Engineer: A methionine on the target sits among side chains from both helices and a strand of an 83-residue minibinder. The target is an HNH nuclease domain-containing protein from Bacillaceae, possibly just one domain of it.

Target: MKATIRIGQQKFRKALMEQWNGKCALCGINSPELLRASHSKPWKDSTSMERLNSYNGVLLCCNHDALYDKGFITFDGQGRLHISPLIVETDYLIFGLTPKAKIEIRPENKLYFKWHKRNIFKTK

Starting binder: NIIERIIRILRIINQILASIIERELRRNPGQYRHGHHHDYDHAYDYIEYEAKNGNGRLARLIRLYLRIQERIIRLERRLRRQQ

Co-folded model of the target and the binder:
């Protein structure tokens, strides 16, 4: 059994579930099976300490996690949602996106959210 | 607010701990830190293994870091309820 990765994912997920009140940061869905603990700076690009830092992430439902992971949405250092121009505005409702959305972030999040916006987010 | 002051202190402590731990990782088996570890399972992370199974100074520092992170999160939730 690969206990090391699963144990680490469990601790990271537990911390995010606590930090985000068990709800998707954008839409509030609270079904645990539909929630993903997503690293903002991807695991493969993170140092060991960055991987353990629960502020290197956000709790999102499957839909918003997929968008975040692929760079179609991001958050700035103030927690404001940014939506890639690759998503046409007529699709925002289908993806559950509110253009003026803002999530509550902590000081430790800022570095990681800025990294995601700079390195993952699709501006074109 | 006393809770806000405690949180700020704990953040500083954890920033210092993270720096100390990363310095120790560079001096000790740093071969587990990057994609040059393709002979090692990418699922394996030395720091997580050390936190669970280690008995040395590095293990104790990592566990302390994690305990403080947990404490900060819980204090943040308590502060949010007061506001």
């Amino acid at each position: 059994m690969k206990a090391t990765i699963r144990i680490g994912q469990q601790k990271f997920r537990k911390a995010l579930m606590e930090q985000w009140n068990g709800k998707c940061a954008l839409c509030g869905i609270n079904s645990p099976e539909l929630l993903r603990a997503s690293h903002s700076k991807p695991w493969k690009d993170s140092t060991s300490m960055e991987r353990l830092n629960s502020y290197n992430g956000v709790l999102l439902c499957c839909n918003h996690d997929a968008l975040y992971d692929k760079g179609f949405i991001t958050f700035d250092g103030q927690g404001r949602l940014h939506i890639s121009p690759l998503i046409v505005e007529t699709d925002y409702l289908i993806f559950g996106l509110t253009p003026k959305a803002k999530i509550e972030i902590r000081p430790e999040n800022k570095l990681y959210f800025k990294w995601h916006k700079r390195n993952i987010f699709k501006t074109k | 607010n006393i809770i806000e002051r405690i949180i700020r202190i704990l953040r500083i402590i954890n920033q210092i701990l993270a720096s100390i731990i990363e310095r120790e990782l560079r001096r000790n088996p740093g071969q587990y830190r990057h994609g040059h570890h393709h002979d090692y399972d990418h699922a394996y992370d030395y720091i997580e293994y050390e936190a669970k199974n280690g008995n040395g100074r590095l293990a104790r520092l990592i566990r302390l870091y994690l305990r403080i992170q947990e404490r900060i999160i819980r204090l943040e939730r308590r502060l949010r309820r007061q506001q």

Analyst: That methionine is M49. All structures and binding effects here come from computation, not measurement. Mutations name binder residues, and the partners they touch are the target's.

Engineer: The first step combines R33W, Q69L, R74K and E76M. R33 has no steady partner. In the second helix, Q69 hydrogen-bonds to the L52 and S54 backbone, R74 pairs with E18, and E76 bonds to Y55 and R106. Does this reduce affinity?

Analyst: Yes, predicted affinity falls sharply, with no reliable placement of the binder. Leucine and methionine cannot replace those polar bonds, which may contribute.

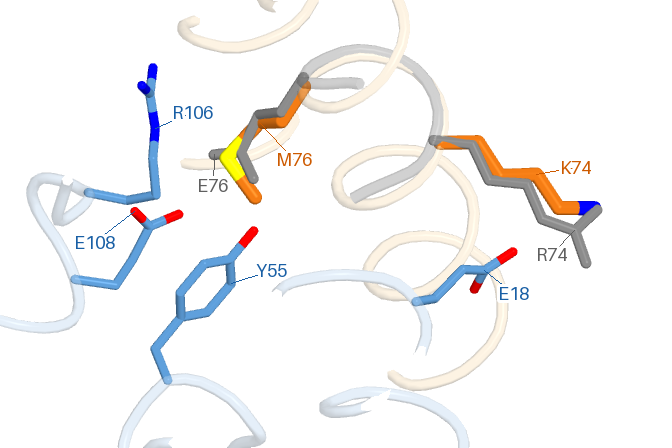
E76M and R74K near target E18, Y55, R106 and E108, with old side chains gray, new ones orange and target residues blue. These views use one predicted model apiece and draw its polar contacts as dashes; the text counts only contacts that most of the models share.

Engineer: Next come A18S, H42F, E70L and R77F. A18 grazes M49, H42 grazes I5, E70 has no steady partner, and R77 hydrogen-bonds to N21 and the E18 backbone. Is binding predicted to strengthen or weaken?

Analyst: To weaken greatly, leaving no dependable complex. Phenylalanine cannot donate R77's hydrogen bonds, though any of the mutations could be responsible.

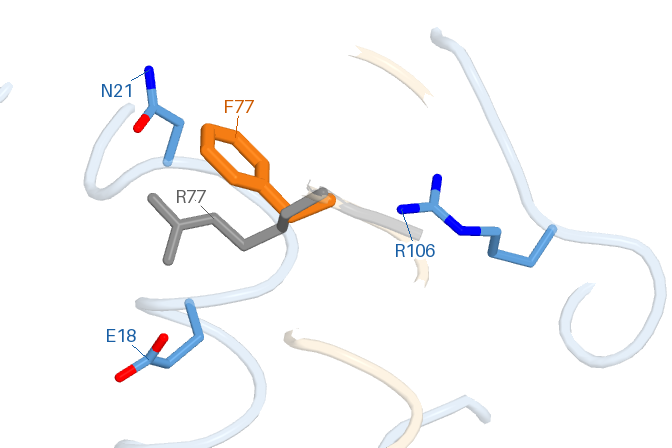
R77F with target E18, N21 and R106.

Engineer: Take D41G, I47E, I62L and Q69K. D41 has no lasting contact, I47 rests against S48, M49 and L52, I62 brushes L52, and Q69 bonds to target backbone. Does this outperform the running best?

Analyst: No, it is predicted to underperform badly, and its position is uncertain. Putting a charge in place of I47's hydrophobic contacts is one plausible cost.

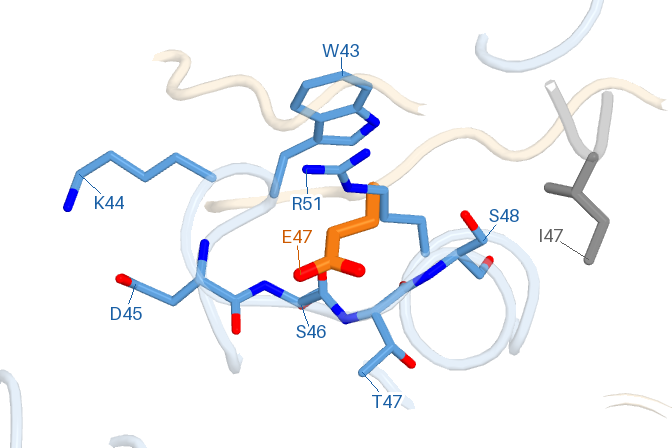
I47E overlaid near target W43, S48 and R51.

Engineer: Suppose the binder carries E22K, I47T, E48D and R80I. E22 touches M49, I47 lies against M49 and L52, E48 meets G8 and L52, and R80 pairs with E104. Would binding get stronger?

Analyst: No, it is expected to weaken severely, with no convincing arrangement. Shorter strand side chains and a forfeited salt bridge could both matter.

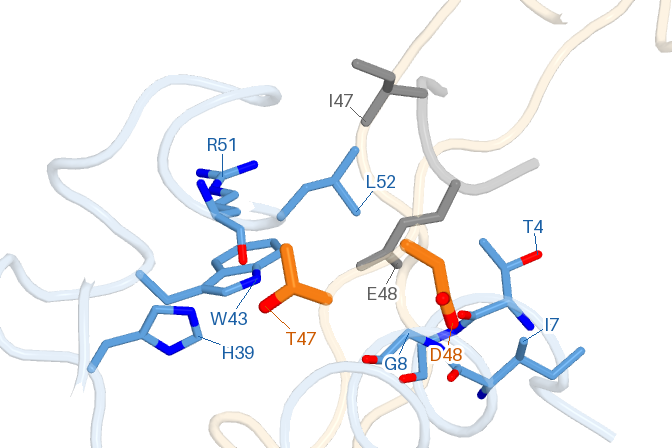
E48D and I47T overlaid near target I7, G8 and L52.

Engineer: L66, in the second helix, leans on L52. Does binding get worse or better with L66F?

Analyst: Worse, the prediction says. The ring reaches K11 as well as L52, but the binder moves, gaining contacts at M49 and G8 while its R74 loses the salt bridge to E18. The extra bulk may force that move.

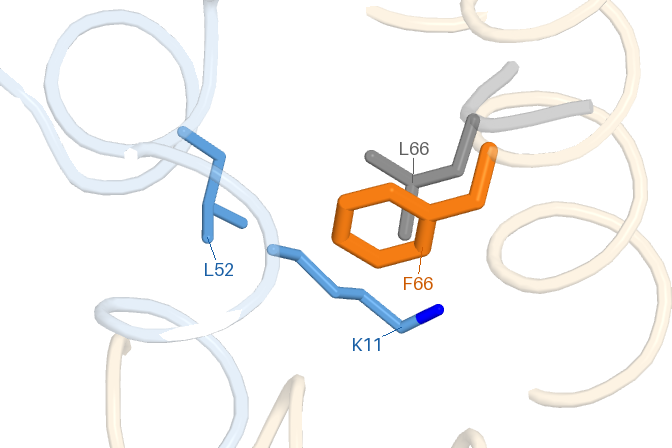
L66F with target K11 and L52.

Engineer: Now A43L, D45H, L66I and I73H. In the loop, A43 grazes I5 and D45 grazes W43 and R51. L66 touches L52, and I73 lies against E18, Q19 and Y55. Does affinity drop?

Analyst: Yes, steeply in the prediction, and no trustworthy complex emerges. Histidine may fit I73's niche poorly, but the causes cannot be separated.

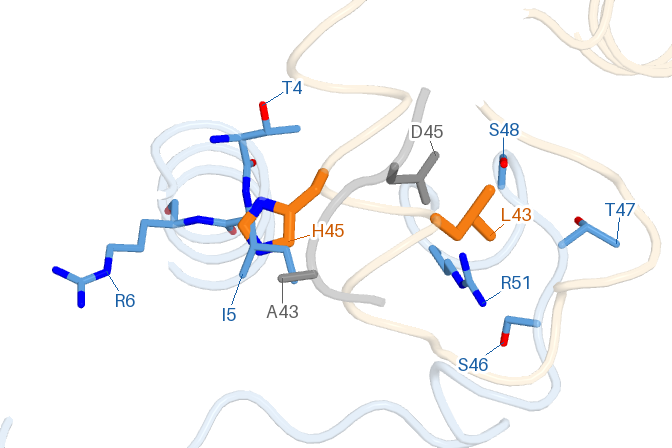
A43L and D45H overlaid near target I5, S48 and R51.

Engineer: E22, in the first helix, rests on M49. Is E22S predicted to strengthen or weaken binding?

Analyst: To weaken it greatly; the binder finds no definite placement. Serine is probably too short to cover the methionine, although that contact hardly explains so large an effect.

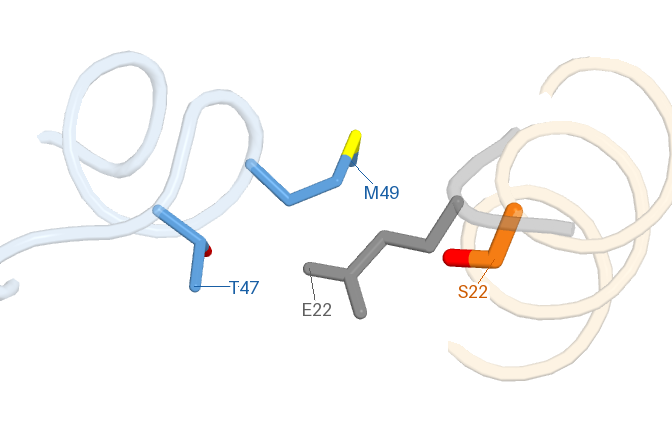
E22S with target T47 and M49.

Engineer: Consider H36P, D45P, A51T and Y65F. H36 and A51 have no steady partners, D45 skims W43 and R51, and Y65 touches M49. Does this outperform the running best?

Analyst: Yes, it is predicted to, and all four mutations carry forward. The binder repositions, with P45 nestled among F12, H39, W43, R51 and L52. T51 touches I5 and pairs backbones with A3, F65 keeps M49, and P36 has no steady partner. Proline plausibly suits that largely aromatic pocket better than aspartate, but no mutation earns the credit alone.

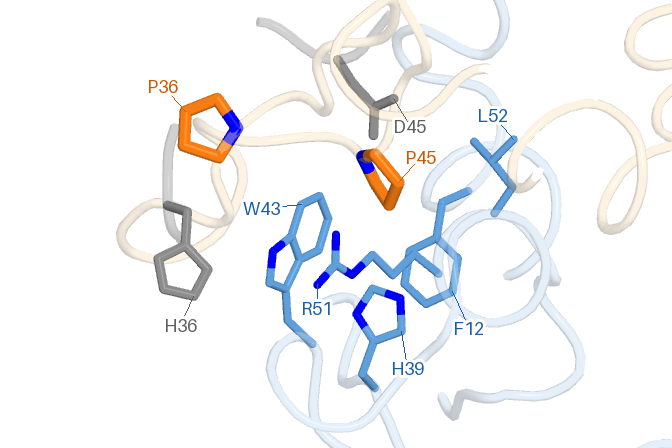
D45P and H36P with target F12, H39, W43, R51 and L52.

Engineer: R77 lies against E18 and hydrogen-bonds to its backbone and to N21. With R77K, would binding get stronger?

Analyst: Yes, in the prediction, so it stays. Lysine keeps those contacts and adds a salt bridge to E18, though binder Q69 loses a hydrogen bond to N53. The shorter side chain may position its charge better.

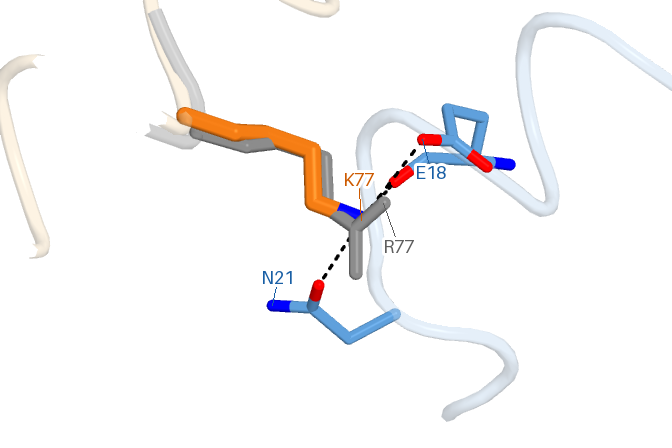
R77K with target E18 and N21.

Engineer: Next are R11E, D39L, K52Y and R63N. R11 touches P107 and pairs with E108, D39 sits near the like-charged D65, K52 grazes M1, and R63 lies on I7. Worse or better?

Analyst: Much worse, as computed, with no credible binding position. R11E would set acid against acid at E108, a likely but unisolated penalty.

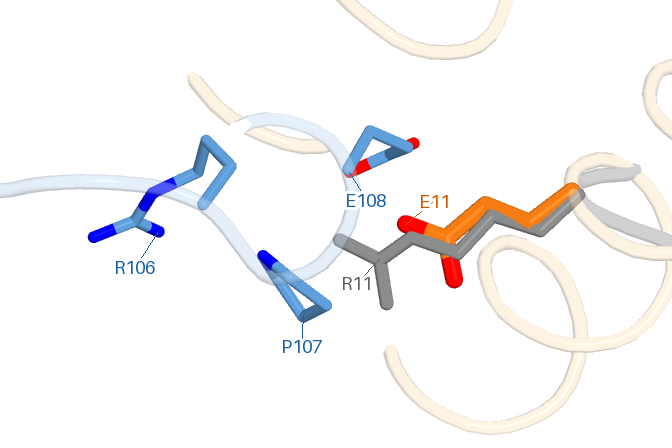
R11E overlaid near target R106, P107 and E108.

Engineer: E22 now hydrogen-bonds to T47 and the backbone of S48 and M49, while touching M49. Does E22K alone reduce affinity?

Analyst: Yes, modelled affinity decreases. K22 holds no steady contact, and binder F65 leaves N53. Lysine cannot accept hydrogen bonds, so this spot seems to want a carboxylate with enough reach, consistent with the serine result.

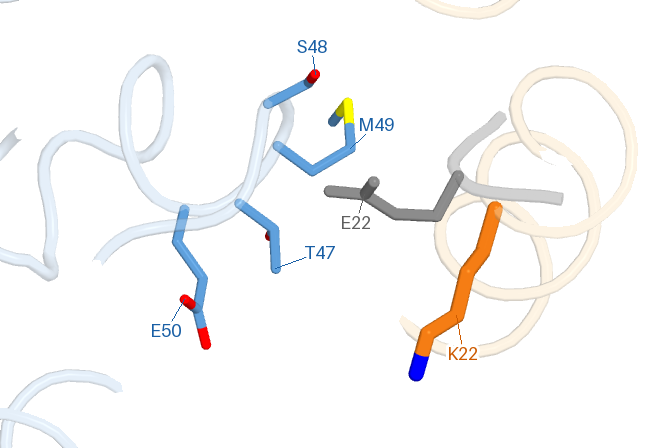
E22K with target T47, S48, M49 and E50.

Engineer: R74 now only brushes E18. Is R74Y predicted to strengthen or weaken binding?

Analyst: Neither; predicted binding stays about the same, and arginine remains. Tyrosine finds no lasting partner, and nearby contacts with Y55 and E18 reshuffle. This position appears peripheral.

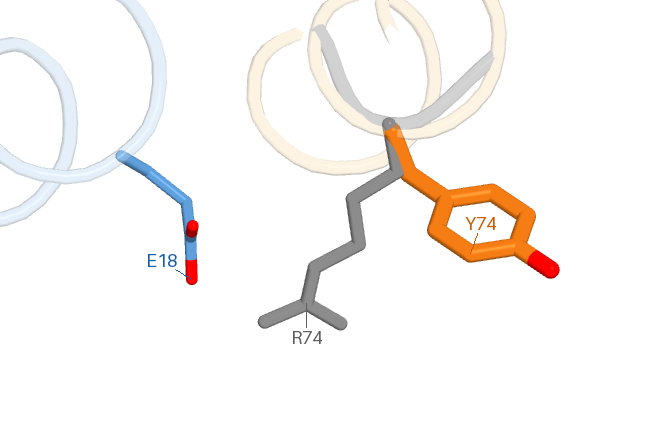
R74Y with target E18.

Engineer: Take Y40E, Y49Q, T51I and A59L. Y40 grazes R36. Y49 and T51 pair backbones with I5 and A3 respectively, and both touch I5, with T51 also against A3. A59 meets I5 and I7. Does this outperform the running best?

Analyst: No, it is predicted to underperform. The backbone pairing survives and L59 keeps its partners, but E40 has none. Q49 loses side-chain contact with I5, as does I51 with A3, and binder P45 leaves H39. Thinner hydrophobic cover over the target strand may contribute.

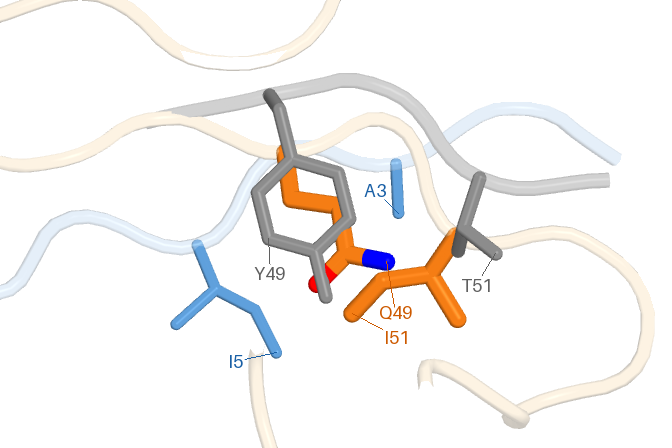
T51I and Y49Q with target A3 and I5.

Engineer: Y44, in the loop, lies against Q9, Q10 and R13. With Y44D, would binding get stronger?

Analyst: Yes, it is expected to, and the mutation is kept. D44 still touches Q9 and Q10 and now hydrogen-bonds to the backbone of Q10, F12 and R13. It probably caps the start of a target helix, where free amide groups favor a small acidic side chain. Binder P36 also gains a backbone bond to W43, Y49 reaches I7, and Q69 regains its bond to N53.

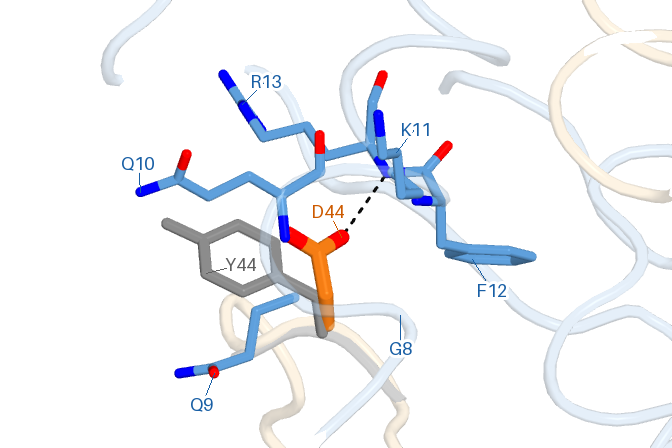
Y44D with target Q9, Q10, F12 and R13.

Engineer: Y46, on the second strand, rests against R6 and Q9. Is binding worse or better with Y46F?

Analyst: Worse, by prediction. F46 has no steady contact, and the binder loses P36's bond to W43, P45's contact with H39 and Y49's with I5. The hydroxyl may help seat the ring among polar neighbors, though no hydrogen bond to the target explains it.

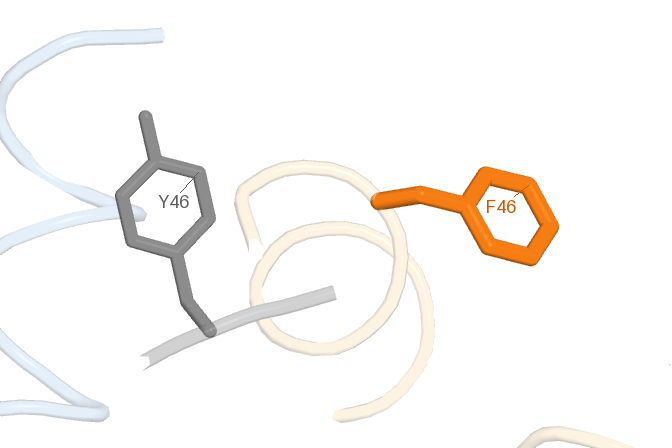
Y46F, with no target residue close enough to draw.

Engineer: H38, in the loop, has no steady partner. Does H38E reduce affinity?

Analyst: No, predicted affinity holds steady, and histidine stays. Glutamate also has no partner, which probably explains the tolerance, although binder H37 loses W43 and Y49 loses I7.

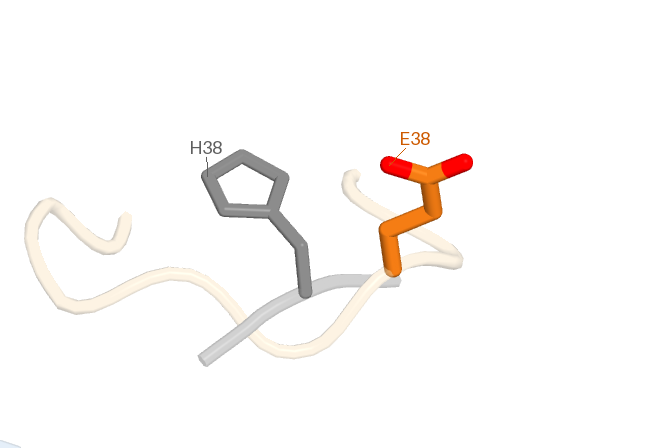
H38E, with no target residue close enough to draw.

Engineer: Y49 pairs backbones with I5 and covers I5 and I7. Is Y49K predicted to strengthen or weaken binding?

Analyst: To weaken it. K49 keeps no stable contact, even through its backbone. The binder shifts, picking up contacts at T47 and S48, while its H42 replaces H34, P36 and H37 at W43. As with glutamine earlier, a flexible polar chain seems a poor substitute for a ring over isoleucines.

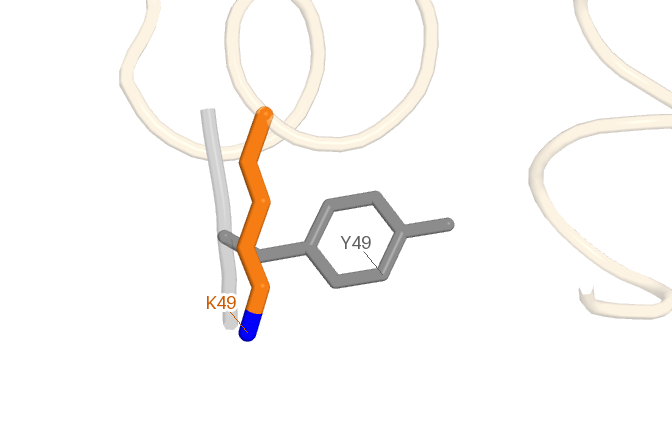
Y49K, with no target residue close enough to draw.

Engineer: Now E22Y, L25V, N53R and R63W. E22 bonds to T47 and the M49 backbone, L25 grazes S48, N53 pairs backbones with M1, and R63 lies on I7. Does this outperform the running best?

Analyst: No, it is predicted to fall far behind. Y22 merely touches T47, V25 still grazes S48, R53 loses M1, and W63 only skims I7. Binder E50 gains a salt bridge to K2, but contacts with W43 are lost. Losing E22's hydrogen bonds fits the earlier results, without being isolated here.

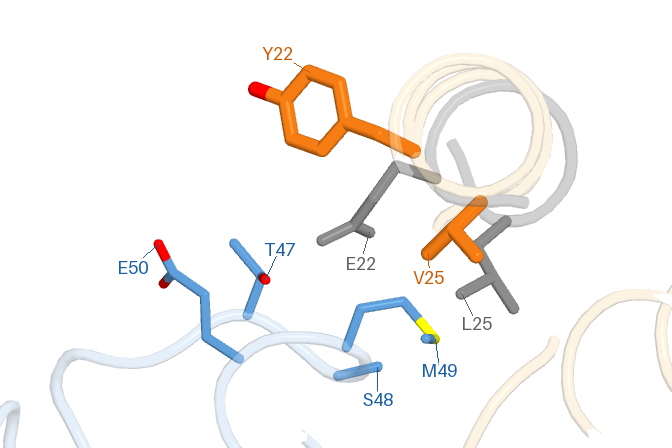
E22Y and L25V with target T47, S48, M49 and E50.

Engineer: L66 now touches K11. With L66F on this running best, would binding get stronger?

Analyst: No, predicted binding stays about the same, so leucine remains. The ring meets G8, K11 and L52, while binder Y49 loses I7 and Q69 loses some contact with S54. Gains and losses may cancel. The same mutation hurt the starting design, so its effect seems to depend on how the binder sits.

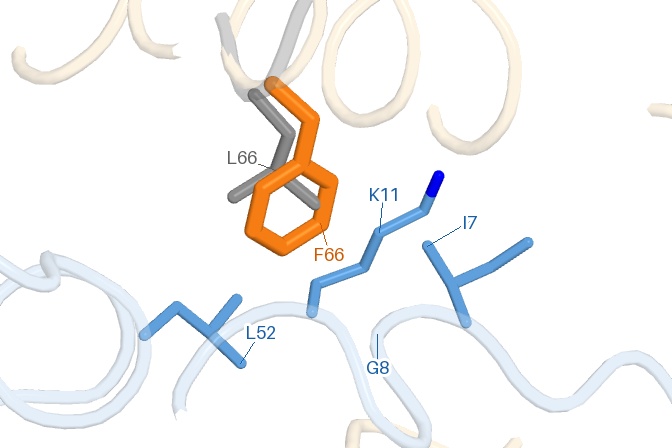
L66F with target I7, G8, K11 and L52.

Engineer: Which design is best overall?

Analyst: The one carrying H36P, Y44D, D45P, A51T, Y65F and R77K. It is predicted to bind far better than the start, with a confidently modelled interface.

Final binder: NIIERIIRILRIINQILASIIERELRRNPGQYRHGPHHDYDHADPYIEYETKNGNGRLARLIRLFLRIQERIIRLEKRLRRQQ

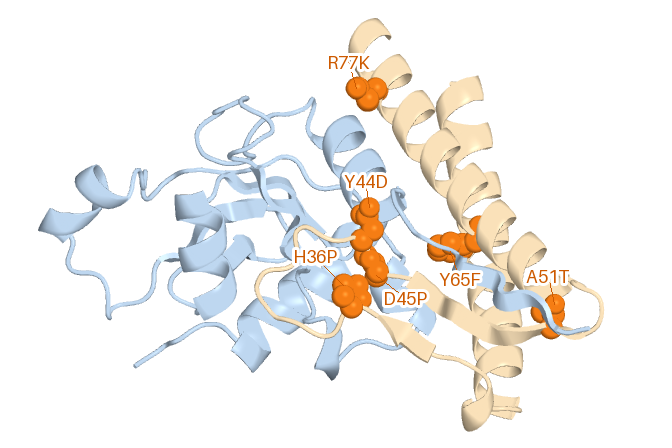
The final complex, with the target pale blue, the binder pale orange and side chains that differ from the start as orange spheres.

Engineer: What does this target want from a binder?

Analyst: The predictions favor a binder strand, from I47 to T51, paired with the target's backbone at I7, I5 and A3. They favor tyrosine at binder position 49 to cover the isoleucines, and at 46 beside R6 and Q9. In the preceding loop, aspartate at 44 suits the exposed backbone of Q10, F12 and R13, while proline at 45 fills the pocket by F12, H39 and L52.

On the helices, the favored design sets I21 and F65 against target M49, with glutamate at 22 accepting hydrogen bonds there. Lysine at 77 suits E18 and N21. Binder R11, Q69, I73, E76 and R80 also hold contacts, though each was changed only alongside other positions.

Binder positions 38 and 74 look tolerant, and extra bulk at 66 brings no predicted gain. The predictions argue against shortening E22 or reversing its charge, removing Y46's hydroxyl, or replacing Y49's ring with a flexible polar side chain.